Nanobody variants against a Micromonosporaceae plasmid replication, integration and excision activator

The starting design was a nanobody (VHH) modelled against a mostly nonpolar patch of loops and strands on the plasmid replication, integration and excision activator from Micromonosporaceae.

Target sequence: MVPLTLKVPVPFDYVFPAGVLCLGVEAAVDFDRRNEPDSQVRDKETGERVWVVRVLDLDPAAGKFGRTTEVKVKICAPQQPVPPASAVPGYPPAIEFDGLTLTPYVDSQRCKGAGSCKARMAYSLRATSIRPAVVGAAA

Starting nanobody: EVQLVESGGGLVQPGRSLTLSCAASGSISDDDVTGWYRQAPGKQRELVAAIIRGFPFYADSVKGRFTISRDNAKNSIYLQMNSLRPEDTALYYCARADIKRASDGYWGQGTQVTVSS

Folding the sequences together gives this model.
Amino acid sequence: MVPLTLKVPVPFDYVFPAGVLCLGVEAAVDFDRRNEPDSQVRDKETGERVWVVRVLDLDPAAGKFGRTTEVKVKICAPQQPVPPASAVPGYPPAIEFDGLTLTPYVDSQRCKGAGSCKARMAYSLRATSIRPAVVGAAA
Amino acid sequence: EVQLVESGGGLVQPGRSLTLSCAASGSISDDDVTGWYRQAPGKQRELVAAIIRGFPFYADSVKGRFTISRDNAKNSIYLQMNSLRPEDTALYYCARADIKRASDGYWGQGTQVTVSS
């Protein structure tokens, strides 16, 4: 039986064939505790802090058919992941994700228990780390 | 060899507008980030605006005042500069680079924008 919480390892290039730009990294915040000093979500299995990496999906088809061009990928780590320097100064860096996993789930937030329910498949993304996408950068 | 030629600079009063144009020799690919940098006297060159695949990015100092666009059919990049301020005075450079290649950047010679009374 496939578990409902199965994290499926996926290749980066399969999910993001056009690449991504890193828009920023921020702590994942528990909404109910967002005004408290220690409001960052921690992973239930490891206890590590959860960070959200916001990326712009450069696929021209992104933003069509109800999709968005901004995607969030979660990383669990004791310290905030640091994006690489951009090859184009001042511009968001091109990045890739190591250890990318996809967790499918049923998005039923618009289901109100009526006879017509428009639940749909959705996906959450996690990674273990960020790496630069720039070829030939100095070490 | 790619050449970039800027035009549209000049002297304007504060609060006025200018449009900068940049003509590129050769085709601009979808993997090219293109945009504008500026350098004021005694300051380091800074990014003003850049665009790739229709996704613009702006320096905080110009957000809401400047608009970048790109016309791939004309191999041209434009910067609409509204509500100009004296601190926008600088030499403005058109730039092009492949977003994934560290060594493939190209620069124009620059066009002067001067904002003063």
């Amino acid at each position: 039986m496939v578990p409902l919480t199965l994290k499926v390892p996926v290749p980066f290039d399969y999910v993001f064939p056009a690449g991504v730009l890193c828009l920023g990294v921020e702590a994942a915040v528990d909404f109910d505790r967002r005004n408290e000093p220690d409001s960052q979500v921690r992973d239930k299995e490891t206890g590590e802090r959860v960070w959200v990496v916001r990326v712009l999906d450069l696929d021209p088809a992104a933003g069509k058919f109800g999709r968005t061009t901004e995607v969030k990928v979660k990383i669990c780590a004791p310290q905030q992941p640091v994006p690489p320097a951009s090859a184009v100064p001042g511009y968001p860096p091109a990045i890739e994700f190591d250890g990318l996993t996809l967790t499918p789930y049923v998005d039923s937030q618009r289901c109100k228990g009526a006879g017509s329910c428009k639940a749909r498949m959705a996906y959450s993304l996690r990674a273990t780390s960020i790496r630069p996408a720039v070829v030939g950068a100095a070490a | 060899e790619v050449q970039l030629v800027e035009s549209g600079g000049g002297l304007v009063q504060p609060g006025r507008s200018l449009t900068l144009s940049c003509a590129a020799s050769g085709s601009i690919s979808d993997d090219d980030v293109t945009g504008w940098y500026r350098q004021a006297p005694g300051k380091q060159r800074e990014l003003v605006a850049a665009i790739i695949r229709g996704f613009p990015f702006y320096a905080d100092s110009v957000k809401g005042r400047f608009t970048i666009s790109r016309d791939n059919a004309k191999n041209s990049i434009y910067l609409q500069m509204n509500s100009l301020r004296p601190e926008d005075t600088a030499l403005y450079y058109c730039a092009r680079a492949d977003i994934k290649r560290a060594s493939d950047g190209y620069w124009g010679q620059g066009t002067q924008v001067t904002v003063s009374s």

Target Y91 lay among binder V33 (CDR1), L47 (framework), A50 and F57 (CDR2), and I99 (CDR3). Binder Y37 hydrogen-bonded to the backbone of target P89. Binder R53 and F55 rested against target L58, with R53 also bonding to its backbone.

All structures and effects here were computed, not measured, with each effect coming from a comparison of predicted interfaces. Numbering runs sequentially along each chain and follows no antibody scheme. Substitutions are always in the binder, and "the parent" means the best design at that point.

1. R to D at position 53, with R to L at position 101, made predicted binding much weaker. R53 had bonded to the backbone of target L58, whereas R101 only grazed target V135. Aspartate cannot donate a side-chain hydrogen bond as arginine does, which may have mattered, but the variant had no reliable pose to inspect.

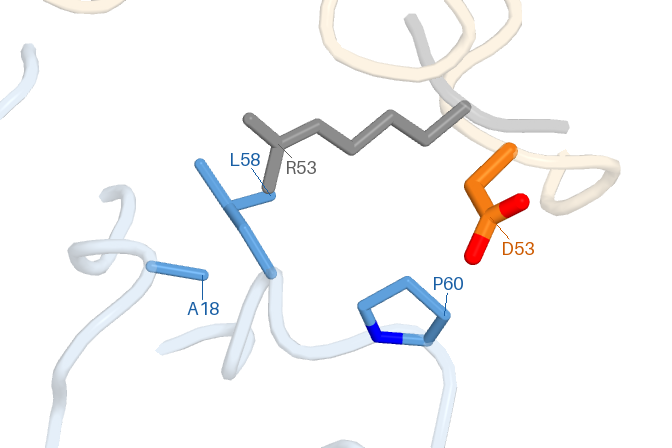
R to D at position 53 near target A18, L58 and P60, with the old side chain gray, the new one orange and target residues blue. Dashes in these pictures mark polar contacts in a single prediction; some don't hold up in repeat predictions, and the text doesn't count them.

2. With I to L at position 51 and R to Y at position 53, predicted affinity fell sharply. The model could not place this variant with confidence. Since I51 had only brushed target Y91 and its replacement was conservative, losing the arginine at target L58 seemed the likelier cause.

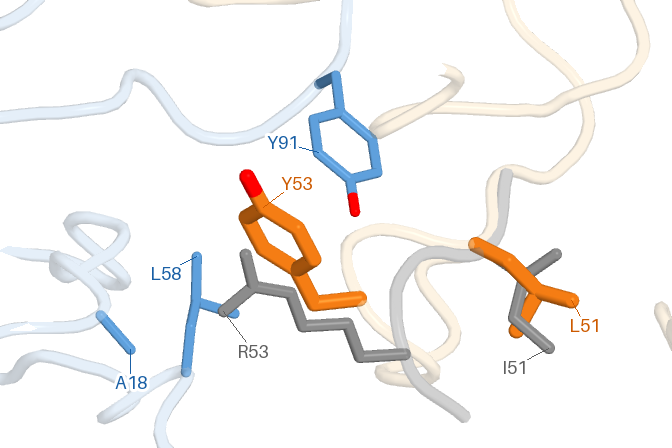
R to Y at position 53 and I to L at position 51, overlaid on the parent's pose, with target A18, L58 and Y91.

3. A variant carrying R to F at position 53 and F to M at position 57 was predicted to bind far worse. It gave up both the arginine's backbone bond and the ring that had lain against target L23, Y91 and P92. Either loss could have been responsible, and no dependable pose emerged.

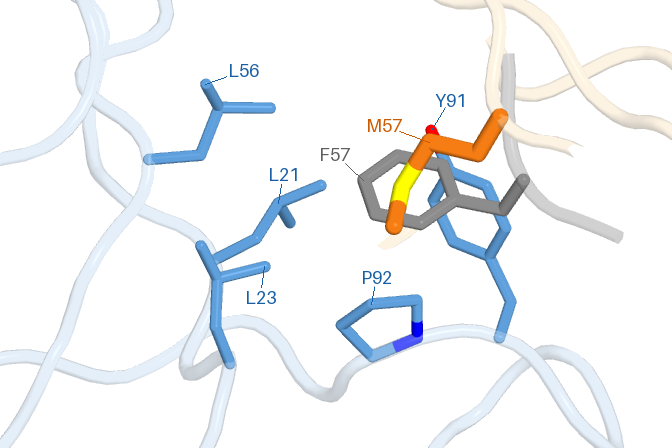
F to M at position 57, with target L23, Y91 and P92.

4. A to G at position 50 and R to K at position 101 left predicted binding about the same, so the parent stayed. G50 kept only a faint contact with target Y91, and K101 had no steady partner. Binder I99 gained target V88, while F55 took over target L23 from F57 and left target T69. These adjustments may have balanced out.

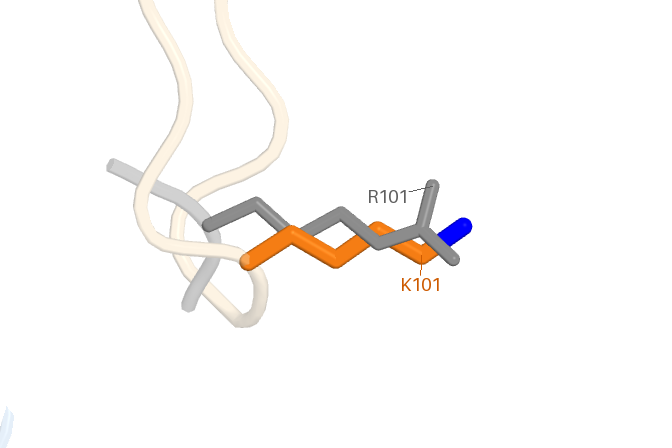
R to K at position 101, with the parent overlaid on the new pose and no target residue near enough to draw.

5. The modelled interaction got weaker with R to E at position 53 and K to F at position 100. K100 had only skimmed target A133, V134 and V135, so suspicion again fell on the lost arginine. With the new pose uncertain, the contacts could not explain why this drop was smaller than the earlier ones.

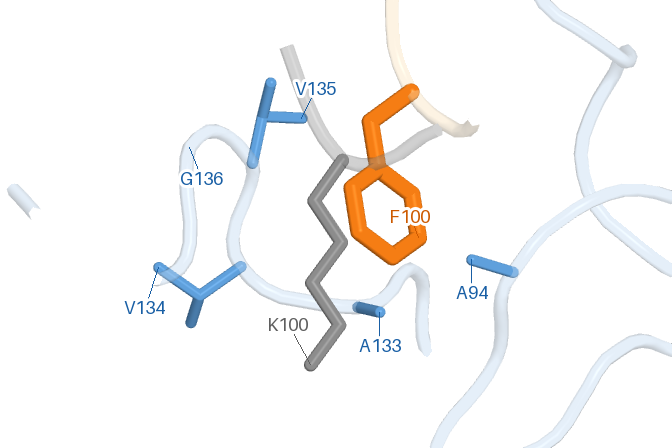
K to F at position 100, with target A133, V134 and V135.

6. F to G at position 57, paired with R to K at position 101, lowered predicted affinity. No trustworthy pose was found. The same lysine had been tolerated in variant 4, which pointed toward position 57, where glycine left no side chain to cover target L23, Y91 and P92.

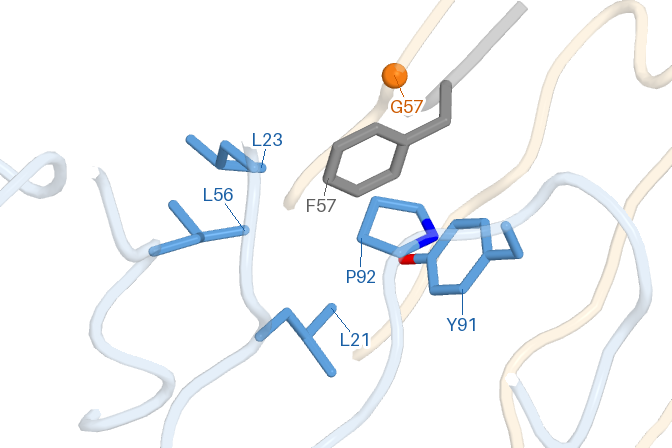
F to G at position 57, with target L23, Y91 and P92.

7. A to I at position 97 and D to H at position 98 made predicted binding much stronger, and this variant became the parent. A97 had scarcely reached target V88, but I97 packed against it. D98 had lacked a steady partner, while H98 lightly touched target A87, V88 and V135. Better hydrophobic contact and removal of a negative charge near nonpolar residues could both have helped, though neither was tested alone.

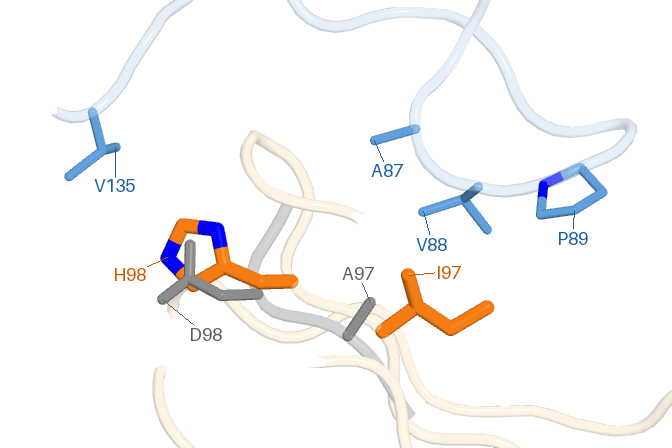
A to I at position 97 and D to H at position 98, with target A87, V88, P89 and V135.

8. Predicted affinity fell with I to V at position 52 and F to E at position 57. V52 contacted target Y91, where I52 had met target L58. E57 kept target Y91 but lost P92. Binder F55 gained a backbone hydrogen bond to Y91, but binder L47 left that tyrosine, and R53 lost a bond that this parent made to the backbone of target A18. A carboxylate probably suited the tyrosine and proline rings poorly.

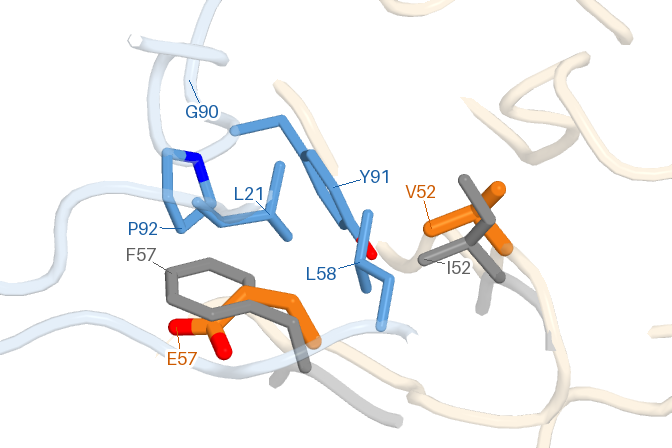
F to E at position 57 and I to V at position 52, with target L58, Y91 and P92.

9. Combining R to N at position 53 with R to K at position 101 weakened the modelled interaction greatly. R53 had bonded to the backbones of target A18 and L58, whereas N53 hardly reached L58. R101's packing against target V135 gave way to glancing contacts with A87 and V135. Asparagine can donate hydrogen bonds but was probably too short here, although the lysine may also have cost something.

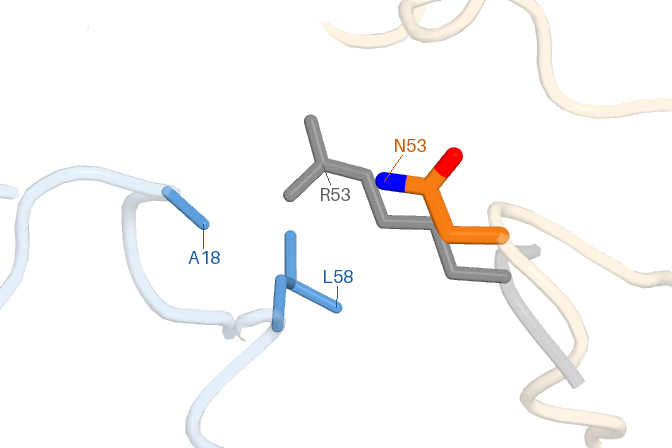
R to N at position 53, with target A18 and L58.

10. A to N at position 50 plus H to V at position 98 gave far weaker predicted binding. A50 had sat against target Y91, while H98 made only light contacts. A larger, polar side chain may have crowded the tyrosine, but the placement was too uncertain to confirm that.

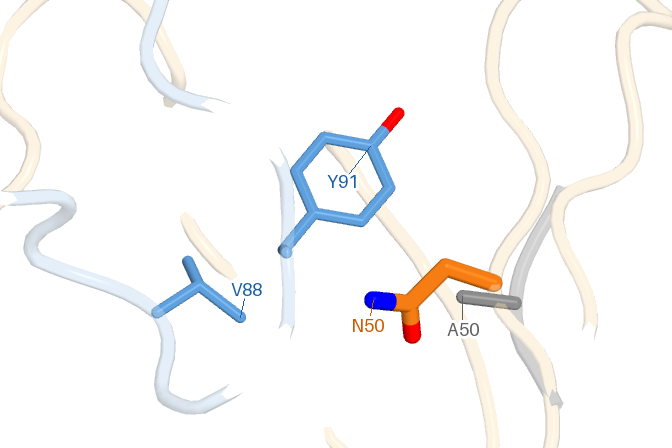
A to N at position 50, with target V88 and Y91.

11. With R to S at position 53 and F to L at position 55, the nanobody was predicted to bind much worse. S53 touched target P60 but made neither of arginine's backbone bonds. L55 held target L58 and lost L56. The lost bonds fitted the pattern at position 53, though reduced packing may have added to the damage.

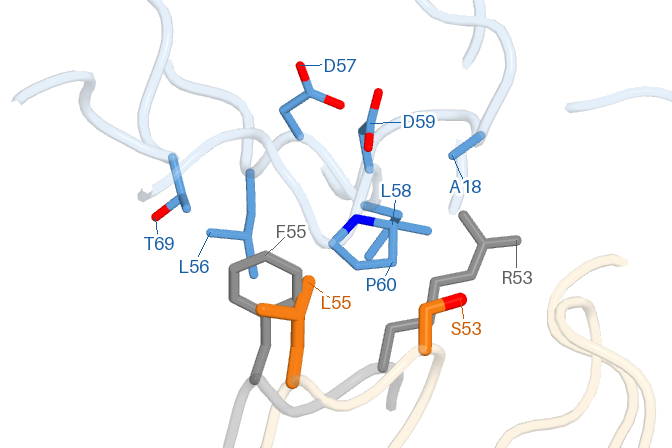
F to L at position 55 and R to S at position 53, with target A18, L56, L58 and P60.

12. Predicted affinity rose with F to I at position 55 and I to L at position 99, and both were carried forward. L99 kept target L21 and Y91 and added A94. I55 retained target L58 but not L56, and binder R53 stopped packing against L58. Leucine's different branching may have fitted its nonpolar site better, but the two effects were not separated.

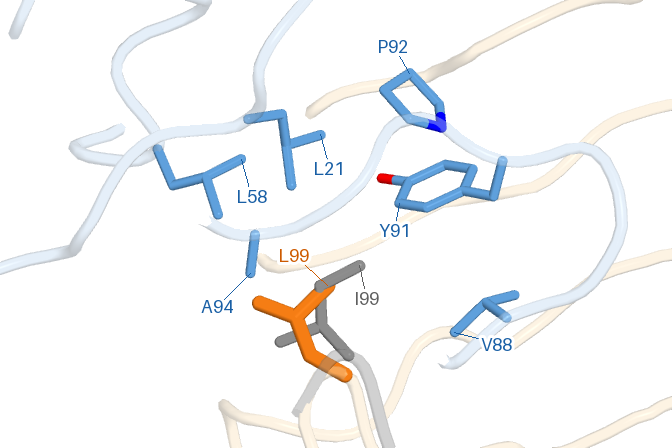
I to L at position 99, with target L21, Y91 and A94.

13. V to E at position 33 and A to V at position 50 weakened predicted binding. V33 had rested on target V88 and Y91, but E33 found no steady partner, and V50 only grazed Y91. The nanobody shifted, gaining a backbone bond between its L47 and target P89 but losing the bonds from Y37 to target P89 and R53 to target A18. Charge or extra bulk beside Y91 plausibly displaced it.

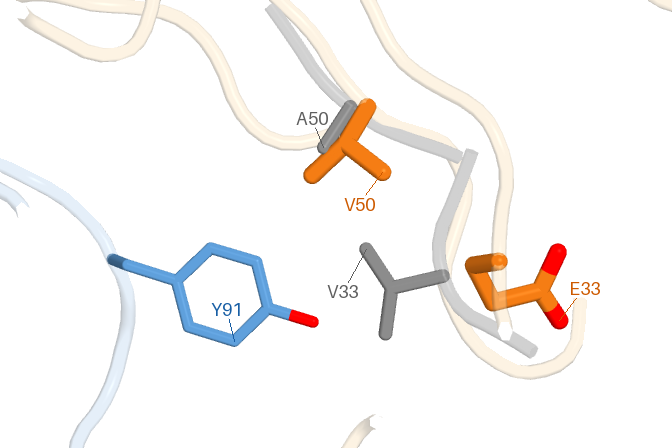
V to E at position 33 and A to V at position 50 near target Y91, with the parent overlaid on the new pose.

14. The variant with H to W at position 98 and K to M at position 100 was predicted to bind worse. Despite its size, W98 merely brushed target V88. M100 kept target V135 but lost A133. Binder V33, Y37 and L99 also lost packing on target V88, P89 and L21, respectively, which new CDR2 contacts apparently did not offset.

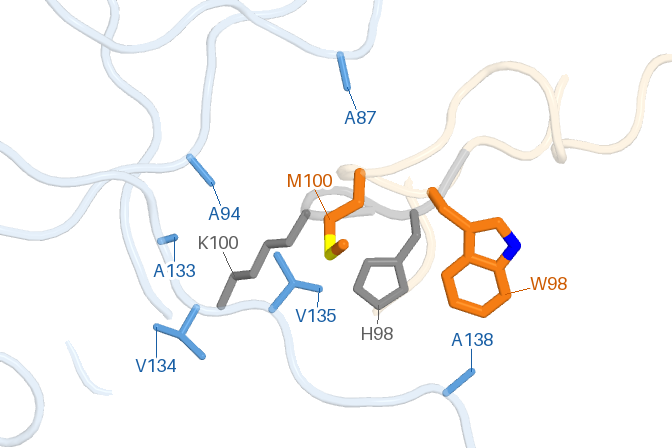
K to M at position 100 and H to W at position 98, with target A87, A133 and V135.

15. V to E at position 33, this time with L to M at position 99, made the modelled interaction weaker. E33 again had no stable contact, and M99 met target L58 in place of L21, Y91 and A94. The pose moved much as in variant 13, breaking binder Y37's bond to target P89, which implicated the shared glutamate.

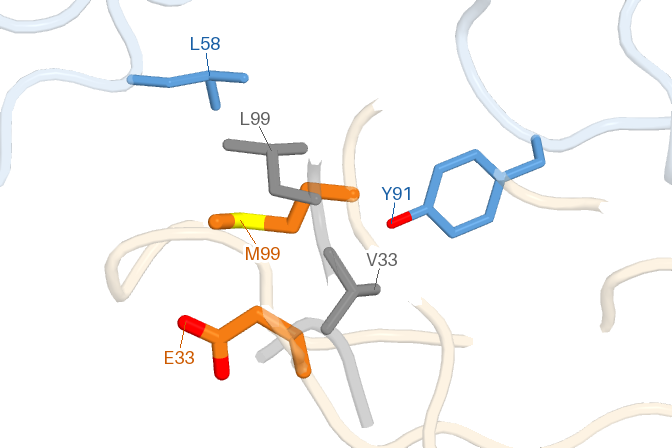
L to M at position 99 and V to E at position 33 near target L58 and Y91, with the parent overlaid on the new pose.

16. Predicted affinity was essentially unchanged by I to L at position 52 and I to F at position 55, and neither was kept. L52 packed against target L58 and Y91, which I52 had only skimmed, and F55 spread across target L56, L58, D59 and P60. The contacts did not explain why this wider coverage brought no gain.

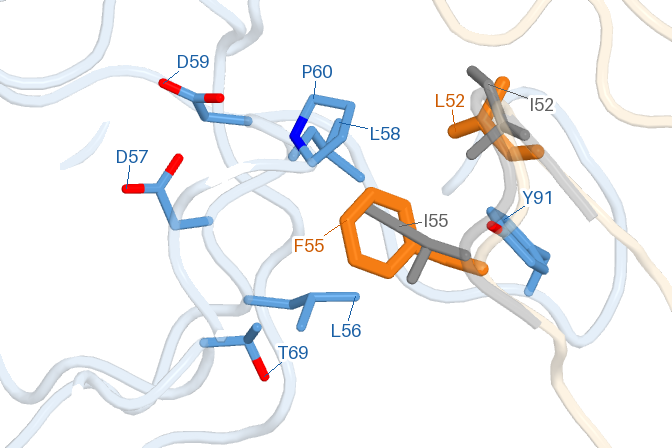
I to F at position 55 and I to L at position 52, with target L56, L58, D59, P60 and Y91.

17. V to A at position 33 with I to K at position 55 caused a large fall in predicted affinity. A33 kept target Y91 but lost V88, while K55 left target L58 for a salt bridge with target E70. The pose shifted, separating binder Y37 from target P89 and binder A50 from target Y91. The ion pair seemed a poor trade for those contacts.

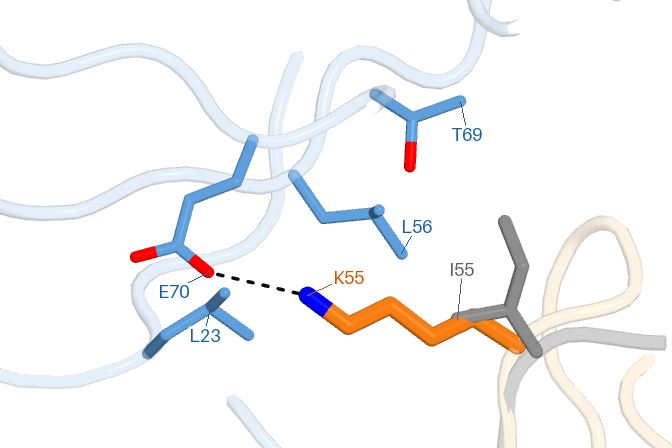
I to K at position 55 near target L56, T69 and E70, with the parent overlaid on the new pose.

The best design of the series was variant 12, which combined A to I at position 97, D to H at position 98, F to I at position 55 and I to L at position 99. It was predicted to bind far better than the start, with moderate confidence in its modelled interface.

Final nanobody: EVQLVESGGGLVQPGRSLTLSCAASGSISDDDVTGWYRQAPGKQRELVAAIIRGIPFYADSVKGRFTISRDNAKNSIYLQMNSLRPEDTALYYCARIHLKRASDGYWGQGTQVTVSS

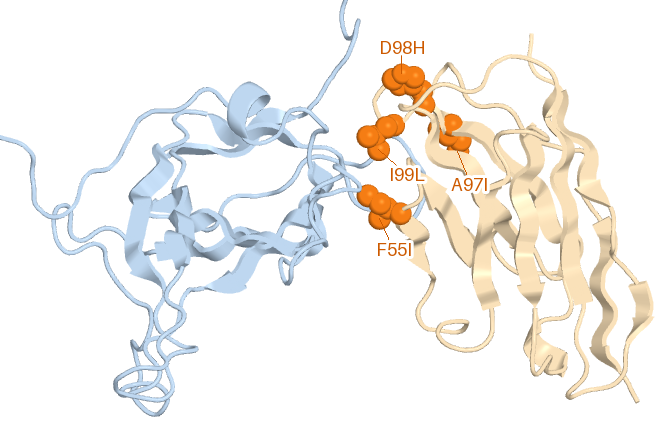
The whole final complex, with the target pale blue, the binder pale orange and side chains that differ from the start as orange spheres.

Because substitutions came in pairs, the preferences at single positions remain inferences. The predictions favored a nonpolar surround for the target loop from V88 to P92: valine at binder position 33, a small residue at 50, phenylalanine at 57, isoleucine at 97 (alongside H98) and leucine at 99. Framework Y37 and L47 also held that loop but were never varied. Toward target A18 and L58, the predictions favored arginine at 53 for its long reach to the backbone, and a hydrophobe such as isoleucine or phenylalanine at 55. Binder K100 and R101 covered target V135.

The changes to avoid, by these predictions, were replacing R53, putting charge at 33, 55 or 57, trimming away the side chains at 33 or 57, and enlarging 50.